Side-chain swaps in a minibinder against a HEPN AbiU2-like protein

An arginine on a loop, just ahead of a short strand, was the most distinctive residue of this site on the target, a HEPN AbiU2-like domain-containing protein from Burkholderiales. All structures and binding outcomes here were computed, and none was tested by experiment.

Target sequence: MLKRTMSSSPHEPYVSELRHIVTVAGLNYEIWWALKSDQTRPQFVDVLNRYPIYFQTAIHAHFVALLVSLYKLYETRTDTYNIPRFLKLLQAGAALEPSVLASLDRQYQEAKPLWVKVSILRNKVFGHHSTAHSVEDAFREAAVTPNELRDLVAKTKSLLNELTQNLDRSTHAFNLGSGGEVVQVLEALQRAKRAP

Starting binder, 88 residues: MPYRIQANVPSPRAVLRGALEFVRILLEYGKISPDEVDFEELRRFFDEFEDEDDISPEAVEEILEYFNEKVKGFEFFLDGDTLKLEEV

In silico complex, binder last:
């Protein structure tokens, strides 16, 4: 089968990996929130309590994956694919119009305070909890909300699409969703309990 | 450089939903006009698959052929687990 091959460029690994990381963040946010939120839990409390070890572990695991993914997007390491390094690469190579680079940099600077909150939250959740007693305490101390985590995912998707639309006229649909599937699984389990 | 869209498609059903999302994106960005799309025919085509538990891998080819025929000026194709659209 004849395969369409994109040209090899120093930008492609950044585009591919960053799209992947933000997709993983979004999917884990949706699963985590669907299992945790007050919009979902009251309907399914009996199902969630039927398998409490599984669901409590799943809630924690998806939250950890969300935080790790969000952290990776904006870290400044020189040996990973991250947004700050990508913007520096694009600037150094003059790959985008200066006005586009300025817009992307402004979006990065606007996301940075929220990412700092994510970094604090991650450290308190995974750090030995010397100053935080619970995940709720960690959210309070980081001064961050679940909606702000969702918003960081959305801002990142928007930044990446503005970037790629100007770089190579491409858009990513970011089409995958997982929250509805959680509800479908819970509904199926609920029905199975009723049908002896 | 030709306009392009891509989407992650881990299943045949995701291919169908991704292709529909591509049409929505083309409309949103003005790459096609509403006059160029028969929305009732699209709805009927989508409904053909909506009730199926599994969409076969063979149906993926049928889905791609349909969109390639109905959406002029663009090519829909798979590259591994990525659904792609490219301006022709």

That arginine was Arg169. The binder's first strand paired with the target backbone from there to Ala173, while its first helix lay against target Gln165, Thr171 and Ala173. Every swap was made in the binder, on the best design so far, called the current lead.

1. N8M replaced Asn8, a first-strand residue that rested on target Leu176 and made a backbone hydrogen bond to Asn175. With this swap, the predicted association seemed to hold, and the starting design remained the lead. Met8 kept the Leu176 contact without the hydrogen bond, suggesting that the bond was dispensable.

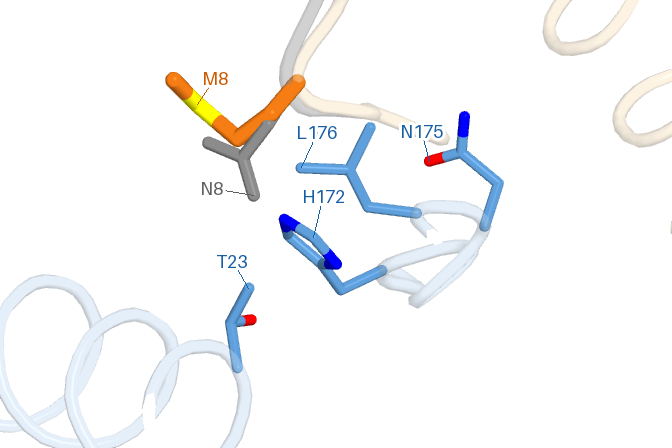
N8M, with the old side chain gray, the new one orange, and target Thr23, His172, Asn175 and Leu176 blue. In every panel, a dashed line is a polar contact in that particular model; only those that persist from model to model count as bonds in the text.

2. N8P put proline in place of the same asparagine. Calculations indicated that this favored complex formation, and it became the current lead. Pro8 only grazed target His172 and Leu176, and binder Pro10 left Leu176. However, binder Tyr3 settled against target Thr171, and binder Arg17 formed a salt bridge with target Glu181. Proline's restricted backbone may have seated the binder better.

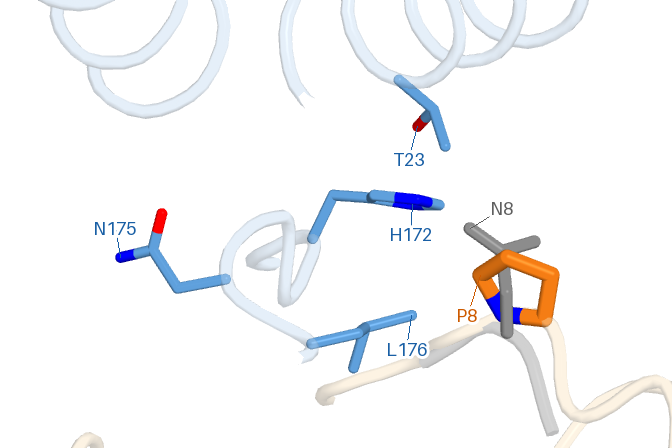
N8P beside target Thr23, His172, Asn175 and Leu176.

3. E87D shortened Glu87, a third-strand residue salt-bridged to target Arg169. What this did to predicted binding was reduce it, so Glu87 stayed. Asp87 scarcely reached the arginine, and a new hydrogen bond from binder Glu50 to target Gln184 did not compensate. Since the charge was unchanged, length probably mattered.

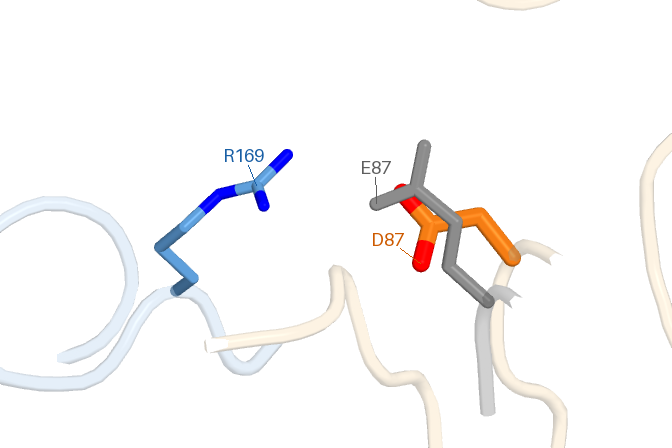
E87D beside target Arg169.

4. K31Y changed Lys31, a loop residue whose positive charge sat close to that of target Arg169. Set against the current lead, the variant was predicted to bind tighter, and it took over. Tyr31 hydrogen-bonded to the arginine, and binder Ala7 met target Ala173. A repulsion had apparently given way to a favorable contact.

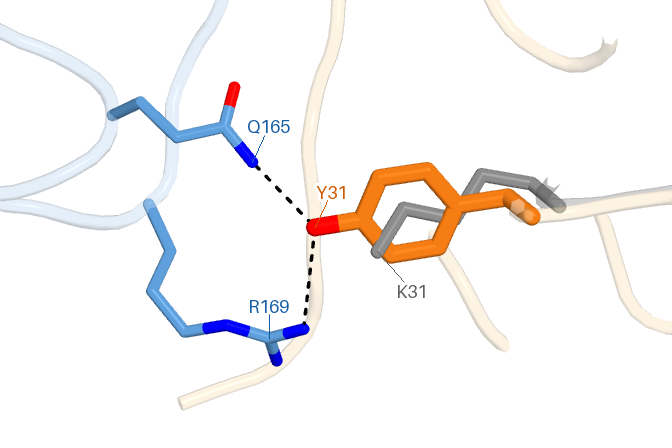
K31Y beside target Gln165 and Arg169.

5. Y3F/F77I altered two aromatics. Loop residue Tyr3 lay against target Arg169 and Thr171, hydrogen-bonding to the latter, while second-strand Phe77 just brushed the target's Arg4. The computed binding verdict was much worse, and both swaps were dropped. Phe3 kept the packing but lacked the hydrogen bond, Ile77 made no lasting contact, and the binder's own Arg4 lost its bond to the backbone of target Asp168. The missing hydroxyl was a plausible cause, though F77I could have contributed.

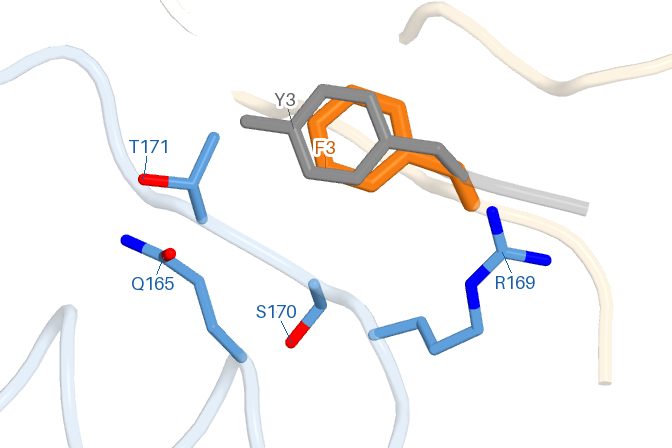
Y3F beside target Gln165, Arg169, Ser170 and Thr171.

6. Y3P exchanged only that tyrosine, the partner of target Arg169 and Thr171. Modeling suggested that the binder lost a great deal of affinity, so the lead stood. The variant could not be placed reliably on the target, leaving no contacts to interpret, although proline offers neither an aromatic ring nor a hydroxyl.

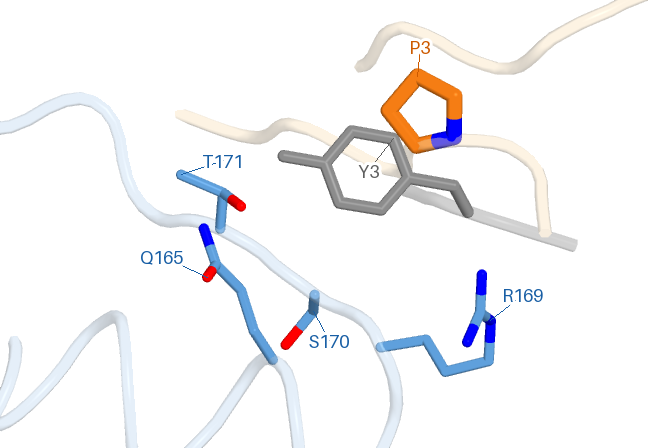
Y3P with target Gln165, Arg169, Ser170 and Thr171.

7. Y3N put a small polar side chain where Tyr3 had spanned target Arg169 and Thr171. With it, the predicted association seemed to deteriorate sharply, and the swap was discarded. Asn3 touched Arg169 and paired with its backbone but missed Thr171, and binder Glu87 lost its salt bridge. Binder Pro2 moved onto target Gln165 and Thr171, but asparagine was probably too short to stand in for tyrosine.

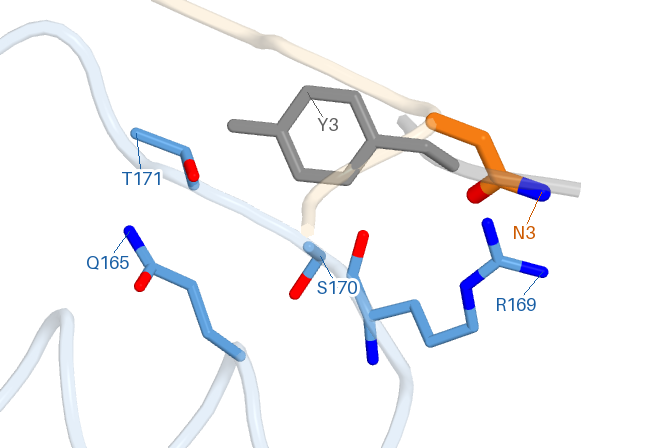
Y3N near target Gln165, Arg169, Ser170 and Thr171.

8. Y31S shrank the loop tyrosine that hydrogen-bonded to target Arg169. Calculations indicated that this strongly disfavored complex formation, so Tyr31 remained. Ser31 had no stable contact with the target. Removing the original lysine's charge therefore seemed insufficient, and a hydroxyl probably needed the ring to carry it within reach.

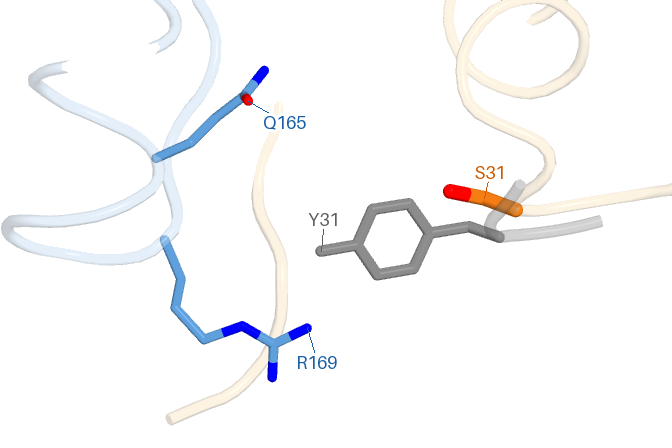
Y31S near target Gln165 and Arg169.

9. Q6T/F76L changed first-strand Gln6, whose backbone paired with target Thr171 and Ala173, and second-strand Phe76, which had no regular target partner. What the pair did to predicted binding was improve it, and both were carried forward. Thr6 kept the pairing and added backbone and side-chain hydrogen bonds to target His172, while binder Ala7 left target Ala173. Those bonds and threonine's preference for strands could explain the gain, but neither swap was tried alone.

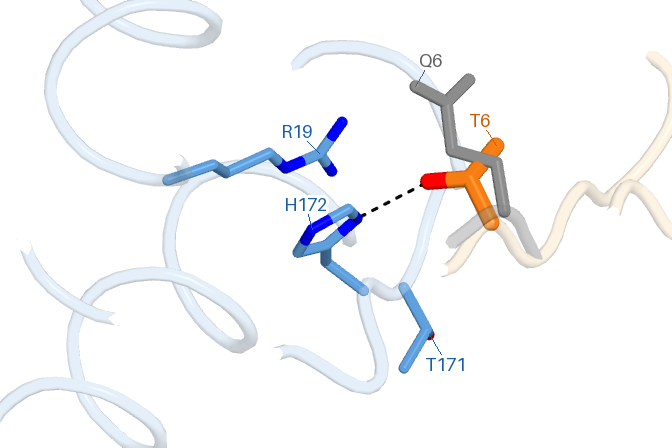
Q6T beside target Arg19, Thr171 and His172.

10. G18A added a methyl group to Gly18, a first-helix residue that skimmed target Leu176. Compared with the current lead, the variant was expected to bind more weakly and was set aside. Ala18 also only skimmed Leu176, but binder Ala7 and Glu21 came off that leucine. Binder Pro8 moved onto it, and binder Arg17 bonded to target Gln184. The methyl may have nudged the packing into a poorer arrangement.

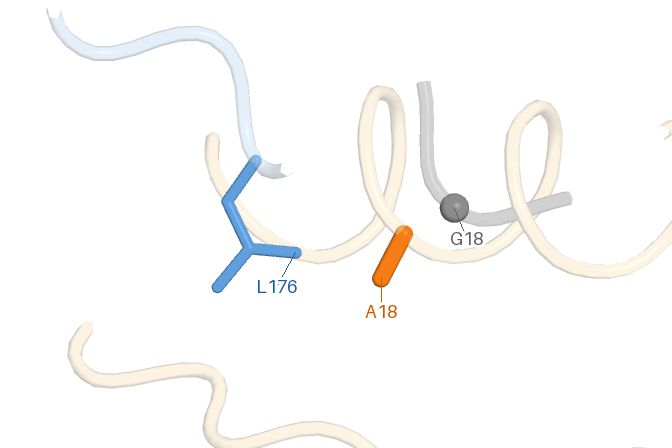
G18A beside target Leu176.

11. R13Y replaced first-helix Arg13, which had only a glancing contact with target Gln184. The modeled verdict on binding was far worse, so Arg13 was kept. Tyr13 found no steady partner, and binder Ala7 lost target Leu176. These small contact changes did not explain so large a drop.

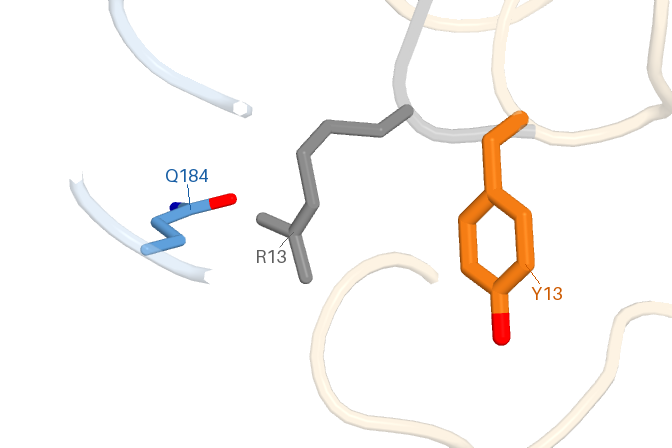
R13Y near target Gln184.

12. I25T swapped Ile25, which leaned on target Thr171 from the first helix. Modeling suggested a large loss of affinity, and the lead was unchanged. Thr25 still touched Thr171, but binder Arg4 lost its bond to the target's Asp168 backbone, and binder Ala7 left target Leu176. A smaller, more polar residue may have supported the paired strands less well.

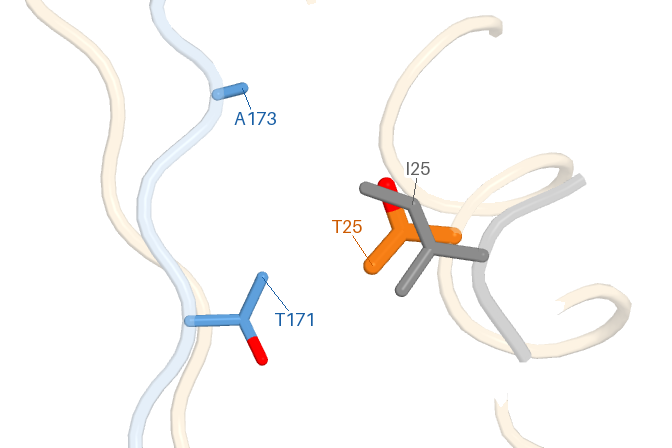
I25T beside target Thr171 and Ala173.

13. Y3K put lysine in place of the tyrosine resting on target Arg169 and Thr171. With this swap, the computed association seemed to weaken greatly, and Tyr3 stayed. Lys3 touched Arg169 and paired with its backbone but missed Thr171. The binder shifted, loosening its hold on target Asp168 and Ala173. A positive charge beside the arginine probably compounded the loss of tyrosine.

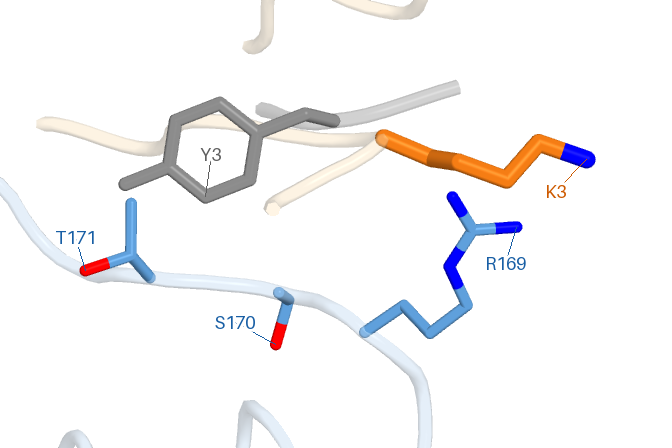
Y3K near target Arg169, Ser170 and Thr171.

14. E75H/D81E changed second-strand Glu75 and loop residue Asp81, neither in sustained contact with the target. Calculations indicated that the pair was roughly neutral toward complex formation, and it was not adopted. His75 and Glu81 also stayed off the interface, which likely explained the tolerance.

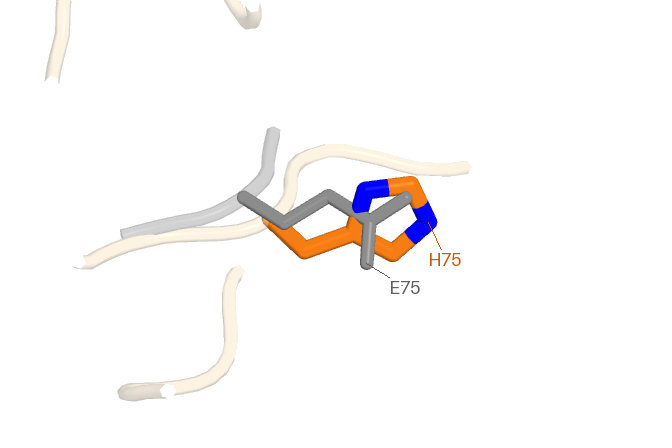
E75H, with no target residue close enough to draw.

15. Y3P/E86V replaced Tyr3, on target Arg169 and Thr171, together with third-strand Glu86, which had no fixed target contact. The effect on predicted binding was a steep reduction, and neither swap was kept. Pro3 hardly met Arg169, Val86 stayed uninvolved, and binder Tyr31 and Glu87 both lost their bonds to the arginine. Given step 6, proline was probably enough to cause the drop.

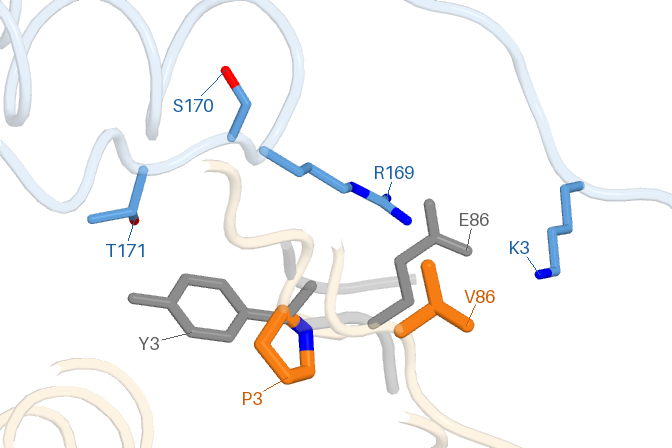
Y3P/E86V with target Lys3, Arg169, Ser170 and Thr171.

16. Y3E/A7Y changed Tyr3, with its Arg169 and Thr171 contacts, and first-strand Ala7, which sat against target Leu176. Versus the current lead, the variant was predicted to bind far more weakly and was dropped. No trustworthy bound arrangement emerged. Losing Tyr3 could have sufficed, though added bulk at position 7 may also have hurt.

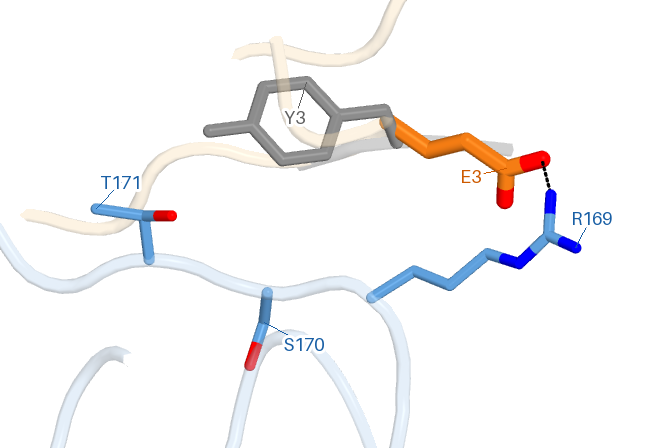
Y3E with target Arg169, Ser170 and Thr171.

The best design was the lead from step 9, carrying Q6T/N8P/K31Y/F76L. It was predicted to bind far better than the start, with a confidently modeled interface.

Final binder: MPYRITAPVPSPRAVLRGALEFVRILLEYGYISPDEVDFEELRRFFDEFEDEDDISPEAVEEILEYFNEKVKGFELFLDGDTLKLEEV

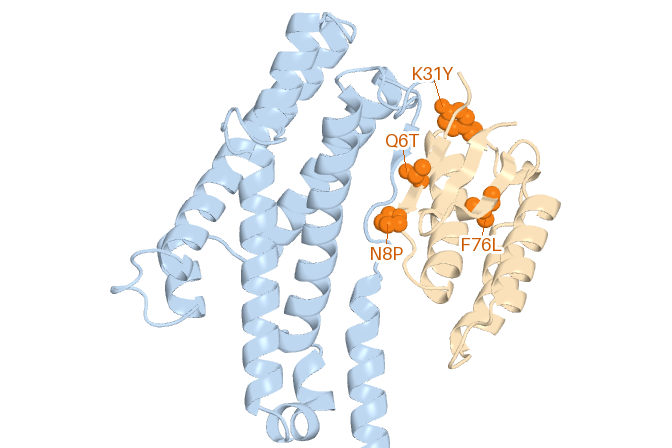
The whole final complex, with the target pale blue, the binder pale orange and side chains that differ from the start as orange spheres.

The predictions favored a binder that paired a strand with the target's Arg169 to Ala173 stretch. In that strand, Arg4 also salt-bridged target Asp168, Thr6 hydrogen-bonded to target His172, Ala7 lay on target Leu176, and rigid Pro8 ended up against target Phe174. Around target Arg169, the models preferred side chains with reach: Tyr3, which also bonded to target Thr171, Tyr31 as a hydrogen-bond partner, and Glu87 as a countercharge. In the binder's helix, they favored hydrophobic Ile25 over target Thr171, tiny Gly18 by target Leu176 and, for unclear reasons, Arg13. They argued against replacing Tyr3, shortening the partners of Arg169, or placing a lysine beside it.